The target was a Peptidase S24/S26A/S26B/S26C domain-containing protein from Burkholderiaceae, possibly one domain of a longer chain. This broad family includes LexA-type repressors and signal peptidases.

Target sequence: MDEFVYVPRYDLQETATGLWPDDEKAKFTMAFRRYWVENYLHARPEDLSVLRVHGDSMYPVLHDGDNILINHAFTSPQDGIYVIRVDGQVLVKRLQRLHGPFLRVISANPDYPPYEVPIEDANDQRGFAVIGRVV

The binder was a nanobody of 120 residues, numbered sequentially along the chain shown rather than by an antibody scheme.

Starting binder sequence: QVKLQQSGGGLVQPGGSLRLSCAASESISSFDYLGWYRQAPGNQRELVATINSRGRAAYADSVKGRFTISRDNAKNTVYLQMNNLEPGDTAVYYCNLLRYGEDPESSRYWGQGTQVTVSS

A model of the two together, with the target as the first chain:
Amino acid sequence: MDEFVYVPRYDLQETATGLWPDDEKAKFTMAFRRYWVENYLHARPEDLSVLRVHGDSMYPVLHDGDNILINHAFTSPQDGIYVIRVDGQVLVKRLQRLHGPFLRVISANPDYPPYEVPIEDANDQRGFAVIGRVV
Amino acid sequence: QVKLQQSGGGLVQPGGSLRLSCAASESISSFDYLGWYRQAPGNQRELVATINSRGRAAYADSVKGRFTISRDNAKNTVYLQMNNLEPGDTAVYYCNLLRYGEDPESSRYWGQGTQVTVSS
Repeated sequence: MDEFVYVPRYDLQETATGLWPDDEKAKFTMAFRRYWVENYLHARPEDLSVLRVHGDSMYPVLHDGDNILINHAFTSPQDGIYVIRVDGQVLVKRLQRLHGPFLRVISANPDYPPYEVPIEDANDQRGFAVIGRVV
Repeated sequence: QVKLQQSGGGLVQPGGSLRLSCAASESISSFDYLGWYRQAPGNQRELVATINSRGRAAYADSVKGRFTISRDNAKNTVYLQMNNLEPGDTAVYYCNLLRYGEDPESSRYWGQGTQVTVSS
């Protein structure tokens, strides 16, 4: 069992067509200690990806050019930061579970007002989809 | 700039019905969500009903079974049929249209508000 795991890394702009790239299309990998991934994150390495952030909608929490670690096992939204696909575009947002059947989509940057969508639409292939949780 | 014109509110007795209308200045078929919010005095604005571009509706628990959202693409109008109204439904109702775009271009558009009052 290797001391390190290698996680594929993608650029957000290269996913601008709204499709998550195949694992073999990653530009390179990033190494993480296996112990940390398994024992602190409680994650399987095969569920992880690294994504380079583009844009400022999560400023100041995330900056353009930041690398974020995504766990694709978490696609049922709870409170937290997630990678989502909206109308073919891959975005990073805070999701908040509201009372009732609604989910609030929140940018850290106040120039981007929040909005609400039905939770059932989180599995809709075309409009809104949750890709994974930022860890 | 999309403009929304609301109509159809008013005063009604408990158990009564009202139909709210929201007419858009451009095609509503270009929006990802059409919805109705309400705000009672002293409360935050809450989402009451929404309908997505495929026609699937979702409702707040407090109105499910009594309210129905619908759309008429030919008239560029979204409706809220409100049946069995209760005093707790008293609020200003706002229509809202949401169109996704690139960050920073995601857009929400609000109507002017329509008062609904339910009292004896």

The structures and the outcomes below are all model-based predictions, and none has been tested experimentally. The site on the target combined three surfaces. One was acidic, with E120, D121 and D124 on a helix and E116 on a strand. One was greasy and aromatic, with F102, Y112, Y115, V117 and P118. The third was a mixed strand edge with V86, D87, Q89, L91 and K93. In the starting model, the binder's CDR1 and CDR2 faced the acidic helix and P118: Y33 and N52 hydrogen-bonded to target D121, and R56 formed a salt bridge with it. CDR3 covered the rest, with L98 and Y100 against target Y115, P104 against target Y112, and R108 paired with target E116. Each variant below was compared with the template, meaning the best design so far.

The first variant carried P104G, in CDR3. After this edit, the binder was predicted to show a gain in affinity over the template. P104 had rested against target Y112; G104 had only marginal contact with target V86, Q89 and L91. Nearby, binder E105 now formed a salt bridge with target K93 and took over the contact with Y112. Glycine's flexibility may have let the loop settle this way, an inference only. P104G was carried forward.

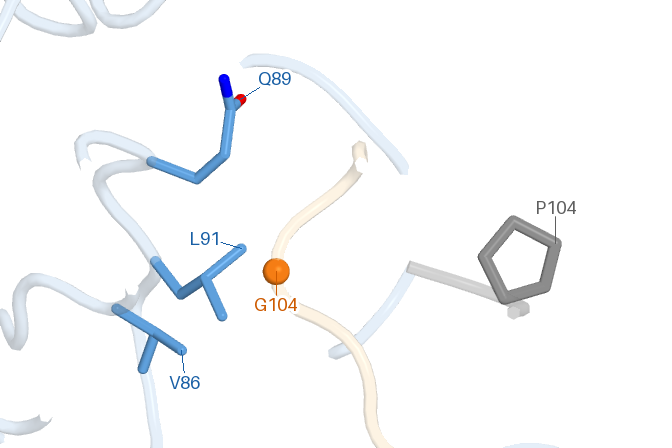
Close-up of P104G, with the old binder laid onto the new pose: old side chain gray, new residue orange, and target residues V86, Q89 and L91 blue. Dashes in these pictures mark polar contacts in a single prediction; a bond that most other predictions lack is treated as absent in the text.

The second variant combined Y59L, in CDR2, with S106P, in CDR3. Computed against the template, the pair came out positive for binding. The contacts explained little: residue 59 stayed at the fringe of target P101 and F102, and residue 106 lay against target Y115 before and after. Proline offers a greasier surface to an aromatic ring than serine does, which may have helped, but the two edits were not separated. Both were carried forward.

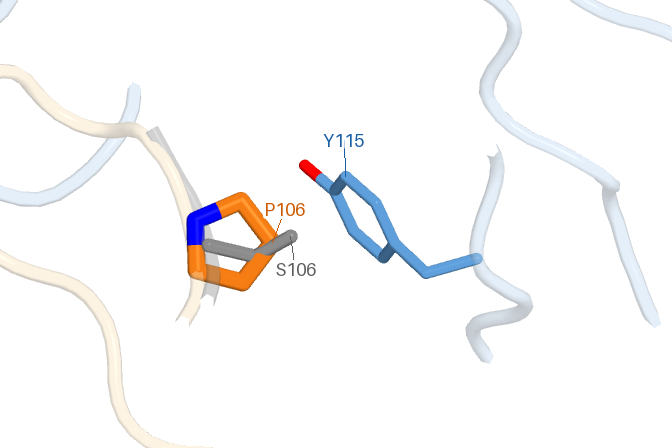
Close-up of S106P beside target residue Y115.

The next variant was A58V, in CDR2. With this edit applied, binding was predicted to stay flat, and the template was kept. A58 had touched target P118; V58 reached target P101 and F102 as well. The larger side chain suited this greasy patch, yet the added contact brought no predicted benefit.

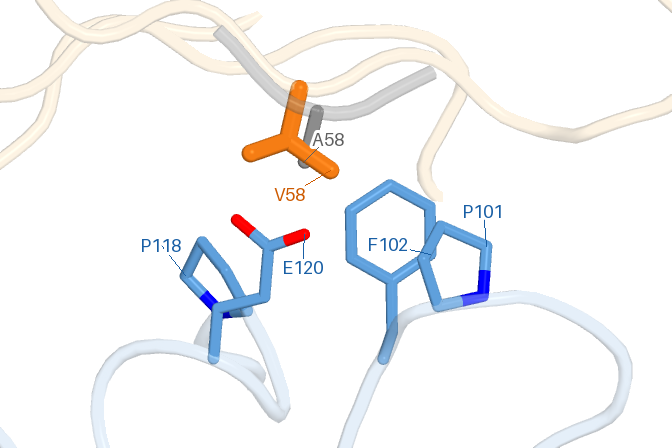
Close-up of A58V with target residues P101, F102, P118 and E120.

E102Y, in CDR3, followed. On this edit the computed binding verdict was neutral, and the template stood. Both E102 and Y102 sat at the margin of the interface, with only slight contact to target Q89. Swapping a charge for an aromatic ring probably mattered little where so little of the target was in reach.

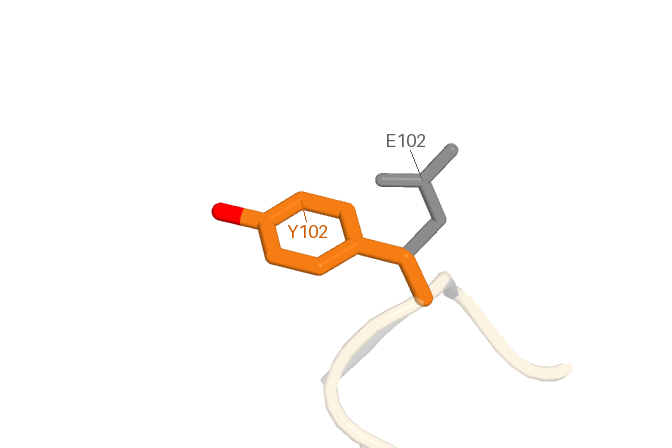
Close-up of E102Y, with no target residue close enough to be drawn.

Then came D103N, also in CDR3. With this edit, the binder's predicted engagement with the target was likely preserved, and the template did not change. D103 and N103 both made only glancing contact with target Q89 and L91. The two side chains are nearly the same size, and the lost negative charge had no recorded partner on the target.

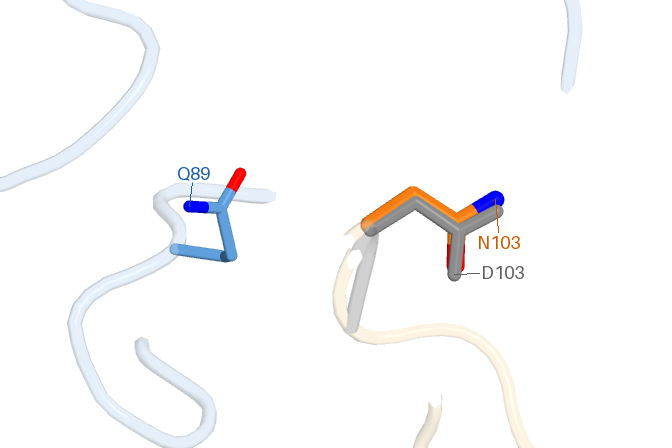
Close-up of D103N with target residue Q89.

E105Y tested the CDR3 position that had paired with target K93. Applied to this binder, it was predicted to yield a looser binder of the target, so it was not kept. E105 had held a salt bridge with K93 while resting against target Y112. Y105 kept Y112, added target P113 and Y115, and hydrogen-bonded to the backbone of P113, but it could not replace the charge pairing. The hydrogen bond from binder Y100 to target Y115 also disappeared. The likeliest reading is that the new aromatic contacts did not pay for the lost salt bridge.

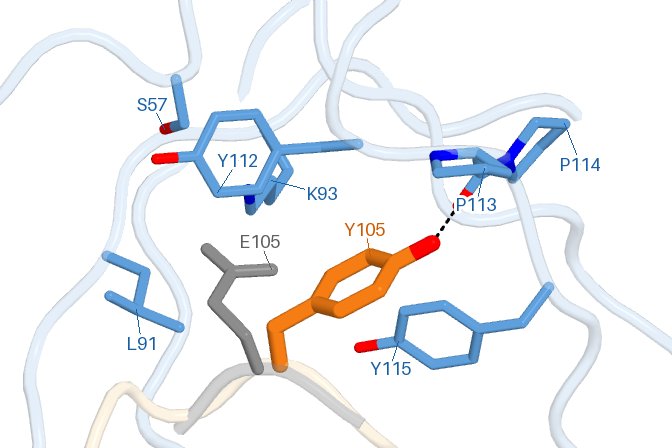
Close-up of E105Y with target residues S57, L91, K93, Y112, P113, P114 and Y115.

R54K, in CDR2, came next. After this edit, the binder was predicted to show parity in affinity with the template, which stayed in place. R54 had formed a salt bridge with target D124 while sitting close to the like-charged target R126. K54 kept the salt bridge and was no longer flagged near R126. Either basic side chain seemed able to serve the acidic helix here.

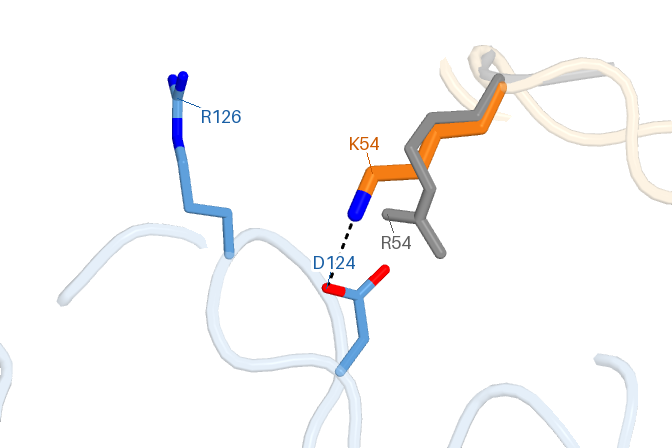
Close-up of R54K with target residues D124 and R126.

Two CDR2 edits were then made together, R54P and R56M. Computed against the template, they came out strongly negative for binding, and both were dropped. R54 had been paired with target D124 and R56 with target D121, with R56 also lying against E120. The model could not place the variant reliably, so no new contacts can be read from it. Losing two positive charges opposite an acidic helix is a plausible cause, though the edits were not tested apart.

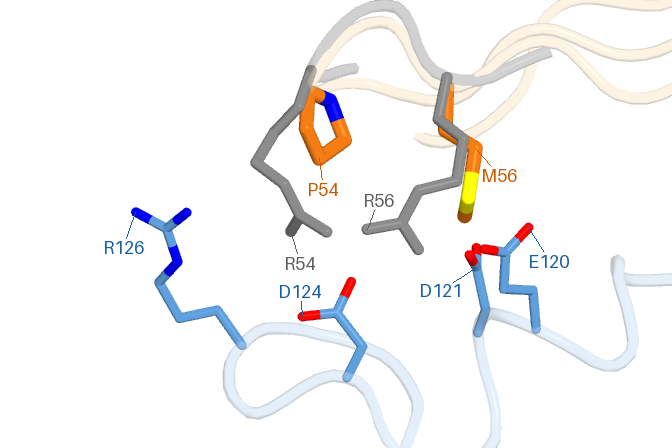
Close-up of R54P and R56M, laid onto the earlier design's pose, with target residues E120, D121, D124 and R126.

The following variant paired L98Y with D103M, both in CDR3. With these edits applied, binding was predicted to go down, and neither was retained. Y98 still lay against target Y115, as L98 had, and gained a hydrogen bond to the backbone of target E116. M103 remained a fringe contact. Elsewhere, binder Y33 lost target V117 and Y100 lost its hydrogen bond to Y115. Those losses may have outweighed the gain, but which edit caused them is unknown.

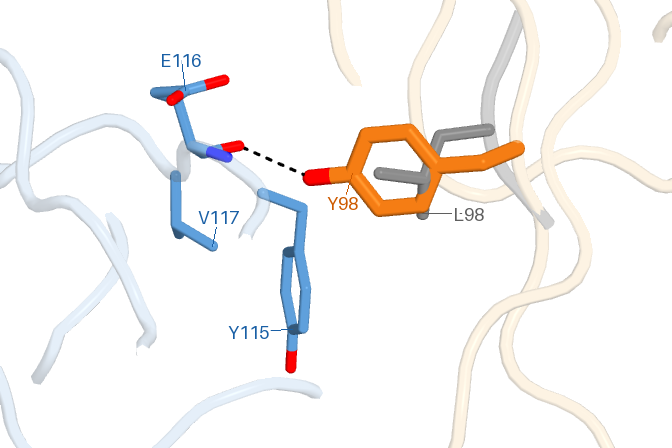
Close-up of L98Y with target residues Y115, E116 and V117.

L59I, in CDR2, and G104Y, in CDR3, were tried together. The computed binding verdict on the pair was unfavorable, and the template was unchanged. I59 kept the same slight contact with target P101 and F102 as L59. Y104 made far more contact than G104, lying against target V86, D87 and Q89. The contacts therefore do not explain the drop; a bulky residue may have cost the loop its freedom, but that is a guess.

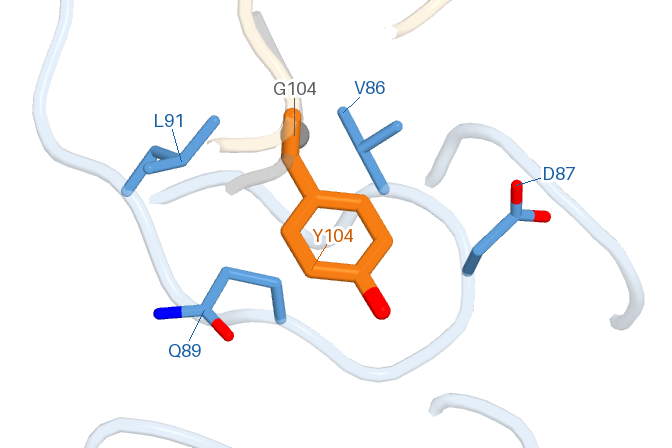
Close-up of G104Y with target residues V86, D87, Q89 and L91.

Three edits came next: D32R in CDR1, and E102S and R108Q in CDR3. With all three, the binder's predicted engagement with the target was likely enhanced. D32 had sat near the like-charged target D87; R32 formed a salt bridge with it, turning a probable repulsion into an attraction. S102 stayed marginal, like E102. Q108 kept the hydrogen bond to the backbone of target P114 but gave up R108's salt bridge with target E116 and its contact with Y115. The charge reversal at 32 is the clearest candidate for the gain, though the trio was not separated. All three were carried forward.

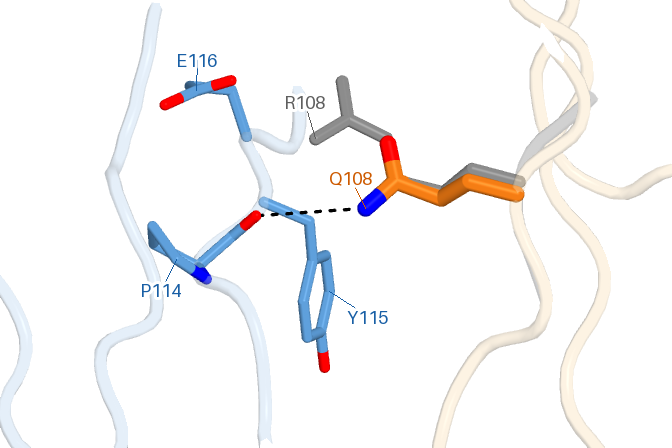
Close-up of R108Q with target residues P114, Y115 and E116.

The next variant joined R56F and L59F, in CDR2, with E105W, in CDR3. Applied to this binder, the three were predicted to yield a much looser binder of the target, and none was kept. R56, now paired with target E120, gave way to F56, which made no steady contact. F59 stayed peripheral. W105 touched target Y112 and P113 but lost the salt bridge with K93. Two charge pairings had been exchanged for aromatic rings, which probably accounts for much of the loss, without showing how it was shared.

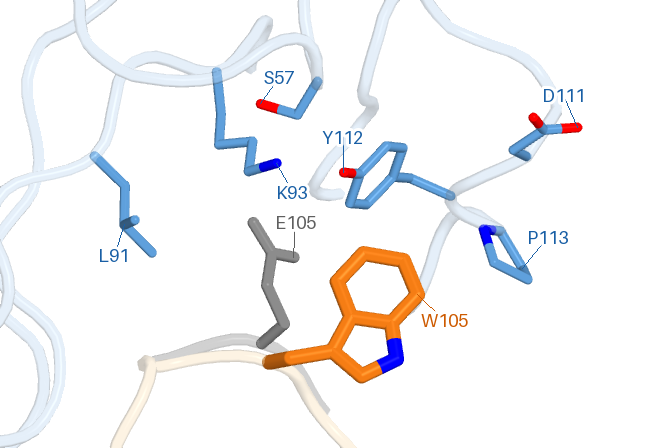
Close-up of E105W with target residues S57, L91, K93, D111, Y112 and P113.

D103N was then tried again, on the updated template. After this edit, the binder was again predicted to show parity in affinity with the template, which was left as it was. As before, aspartate and asparagine each had only slight contact with target Q89 and L91, so there was little for the change in charge to act on.

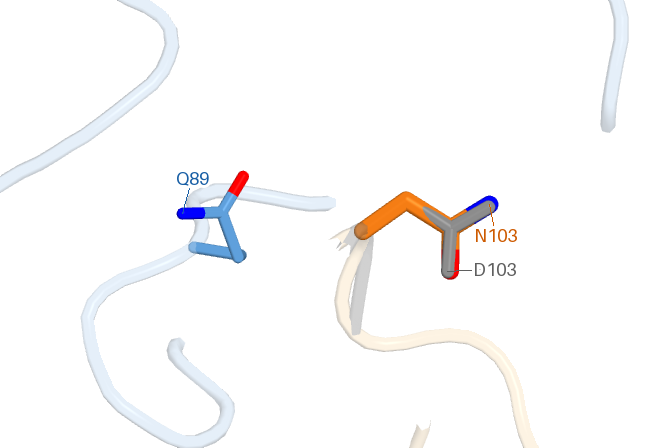
Close-up of D103N on the updated template, with target residue Q89.

Three CDR3 edits followed: Y100F, E105Q and P106M. Computed against the template, they came out negative for binding and were not adopted. F100 kept the contacts with target V86 and Y115 but, lacking a hydroxyl, lost the hydrogen bond to Y115. Q105 still touched Y112 and hydrogen-bonded to K93, but without a salt bridge. M106 lay against Y115 as P106 had. The lost polar and charged interactions fit the decline, but no single edit can be blamed.

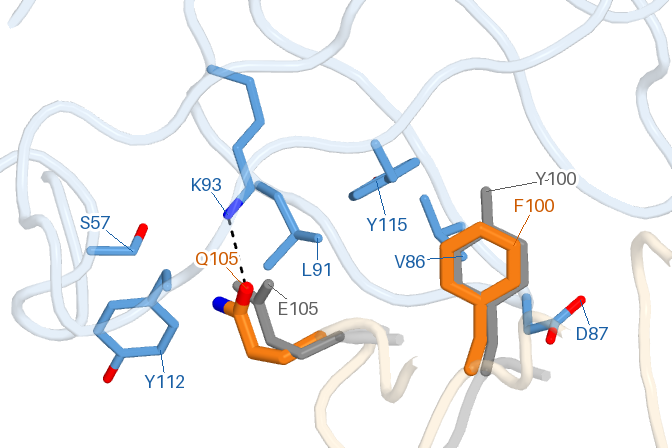
Close-up of Y100F and E105Q with target residues S57, V86, D87, L91, K93, Y112 and Y115.

The last variant carried S53D and A57P, both in CDR2. With these edits applied, binding was predicted to stay flat, and the template remained. Neither position had steady contact with the target before or after, which is probably why neither a new charge nor a proline registered.

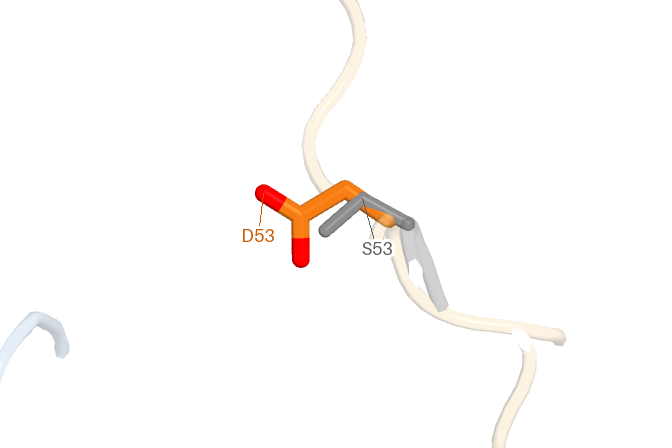
Close-up of S53D, with no target residue close enough to be drawn.

The overall best was therefore the template set by D32R, E102S and R108Q, which also carried P104G, Y59L and S106P. It was predicted to bind far better than the starting design, with a confidently modelled interface.

Final binder sequence: QVKLQQSGGGLVQPGGSLRLSCAASESISSFRYLGWYRQAPGNQRELVATINSRGRAALADSVKGRFTISRDNAKNTVYLQMNNLEPGDTAVYYCNLLRYGSDGEPSQYWGQGTQVTVSS

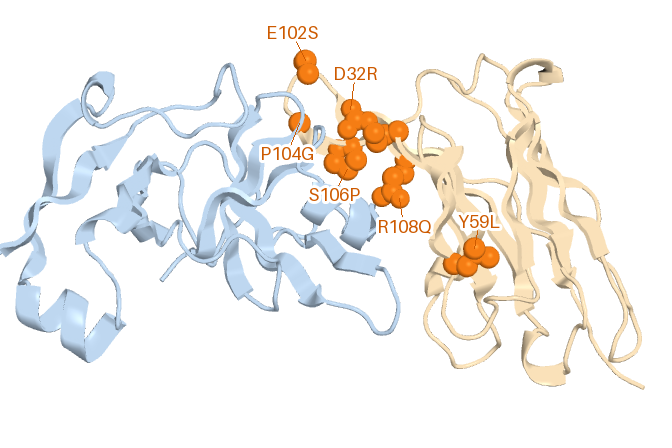
The whole final complex, with the target pale blue, the binder pale orange, and the side chains that differ from the start shown as orange spheres.

What the predictions favored was a binder that matched this target's charges. Opposite the acidic helix, positions 54 and 56 called for basic side chains: lysine served as well as arginine at 54, while the variants that removed the charge at 56 fell far behind, always alongside other edits. At 105, glutamate facing target K93 was the best choice seen. Tyrosine there was worse on its own, and tryptophan and glutamine each appeared in losing combinations. At 32, arginine facing target D87 looked better than aspartate, subject to the two edits made with it.

Around target Y115, the favored set was L98, Y100 with its hydroxyl, and P106, though the evidence for each came from combined edits. Position 104 favored glycine over proline, and tyrosine there appeared only in a losing pair. Position 58 tolerated alanine or valine against target P118. Positions 53, 57 and 102, and D103N at 103, offered little leverage. The main things to avoid were trading a salt bridge for an aromatic ring and assuming that more contact meant tighter predicted binding.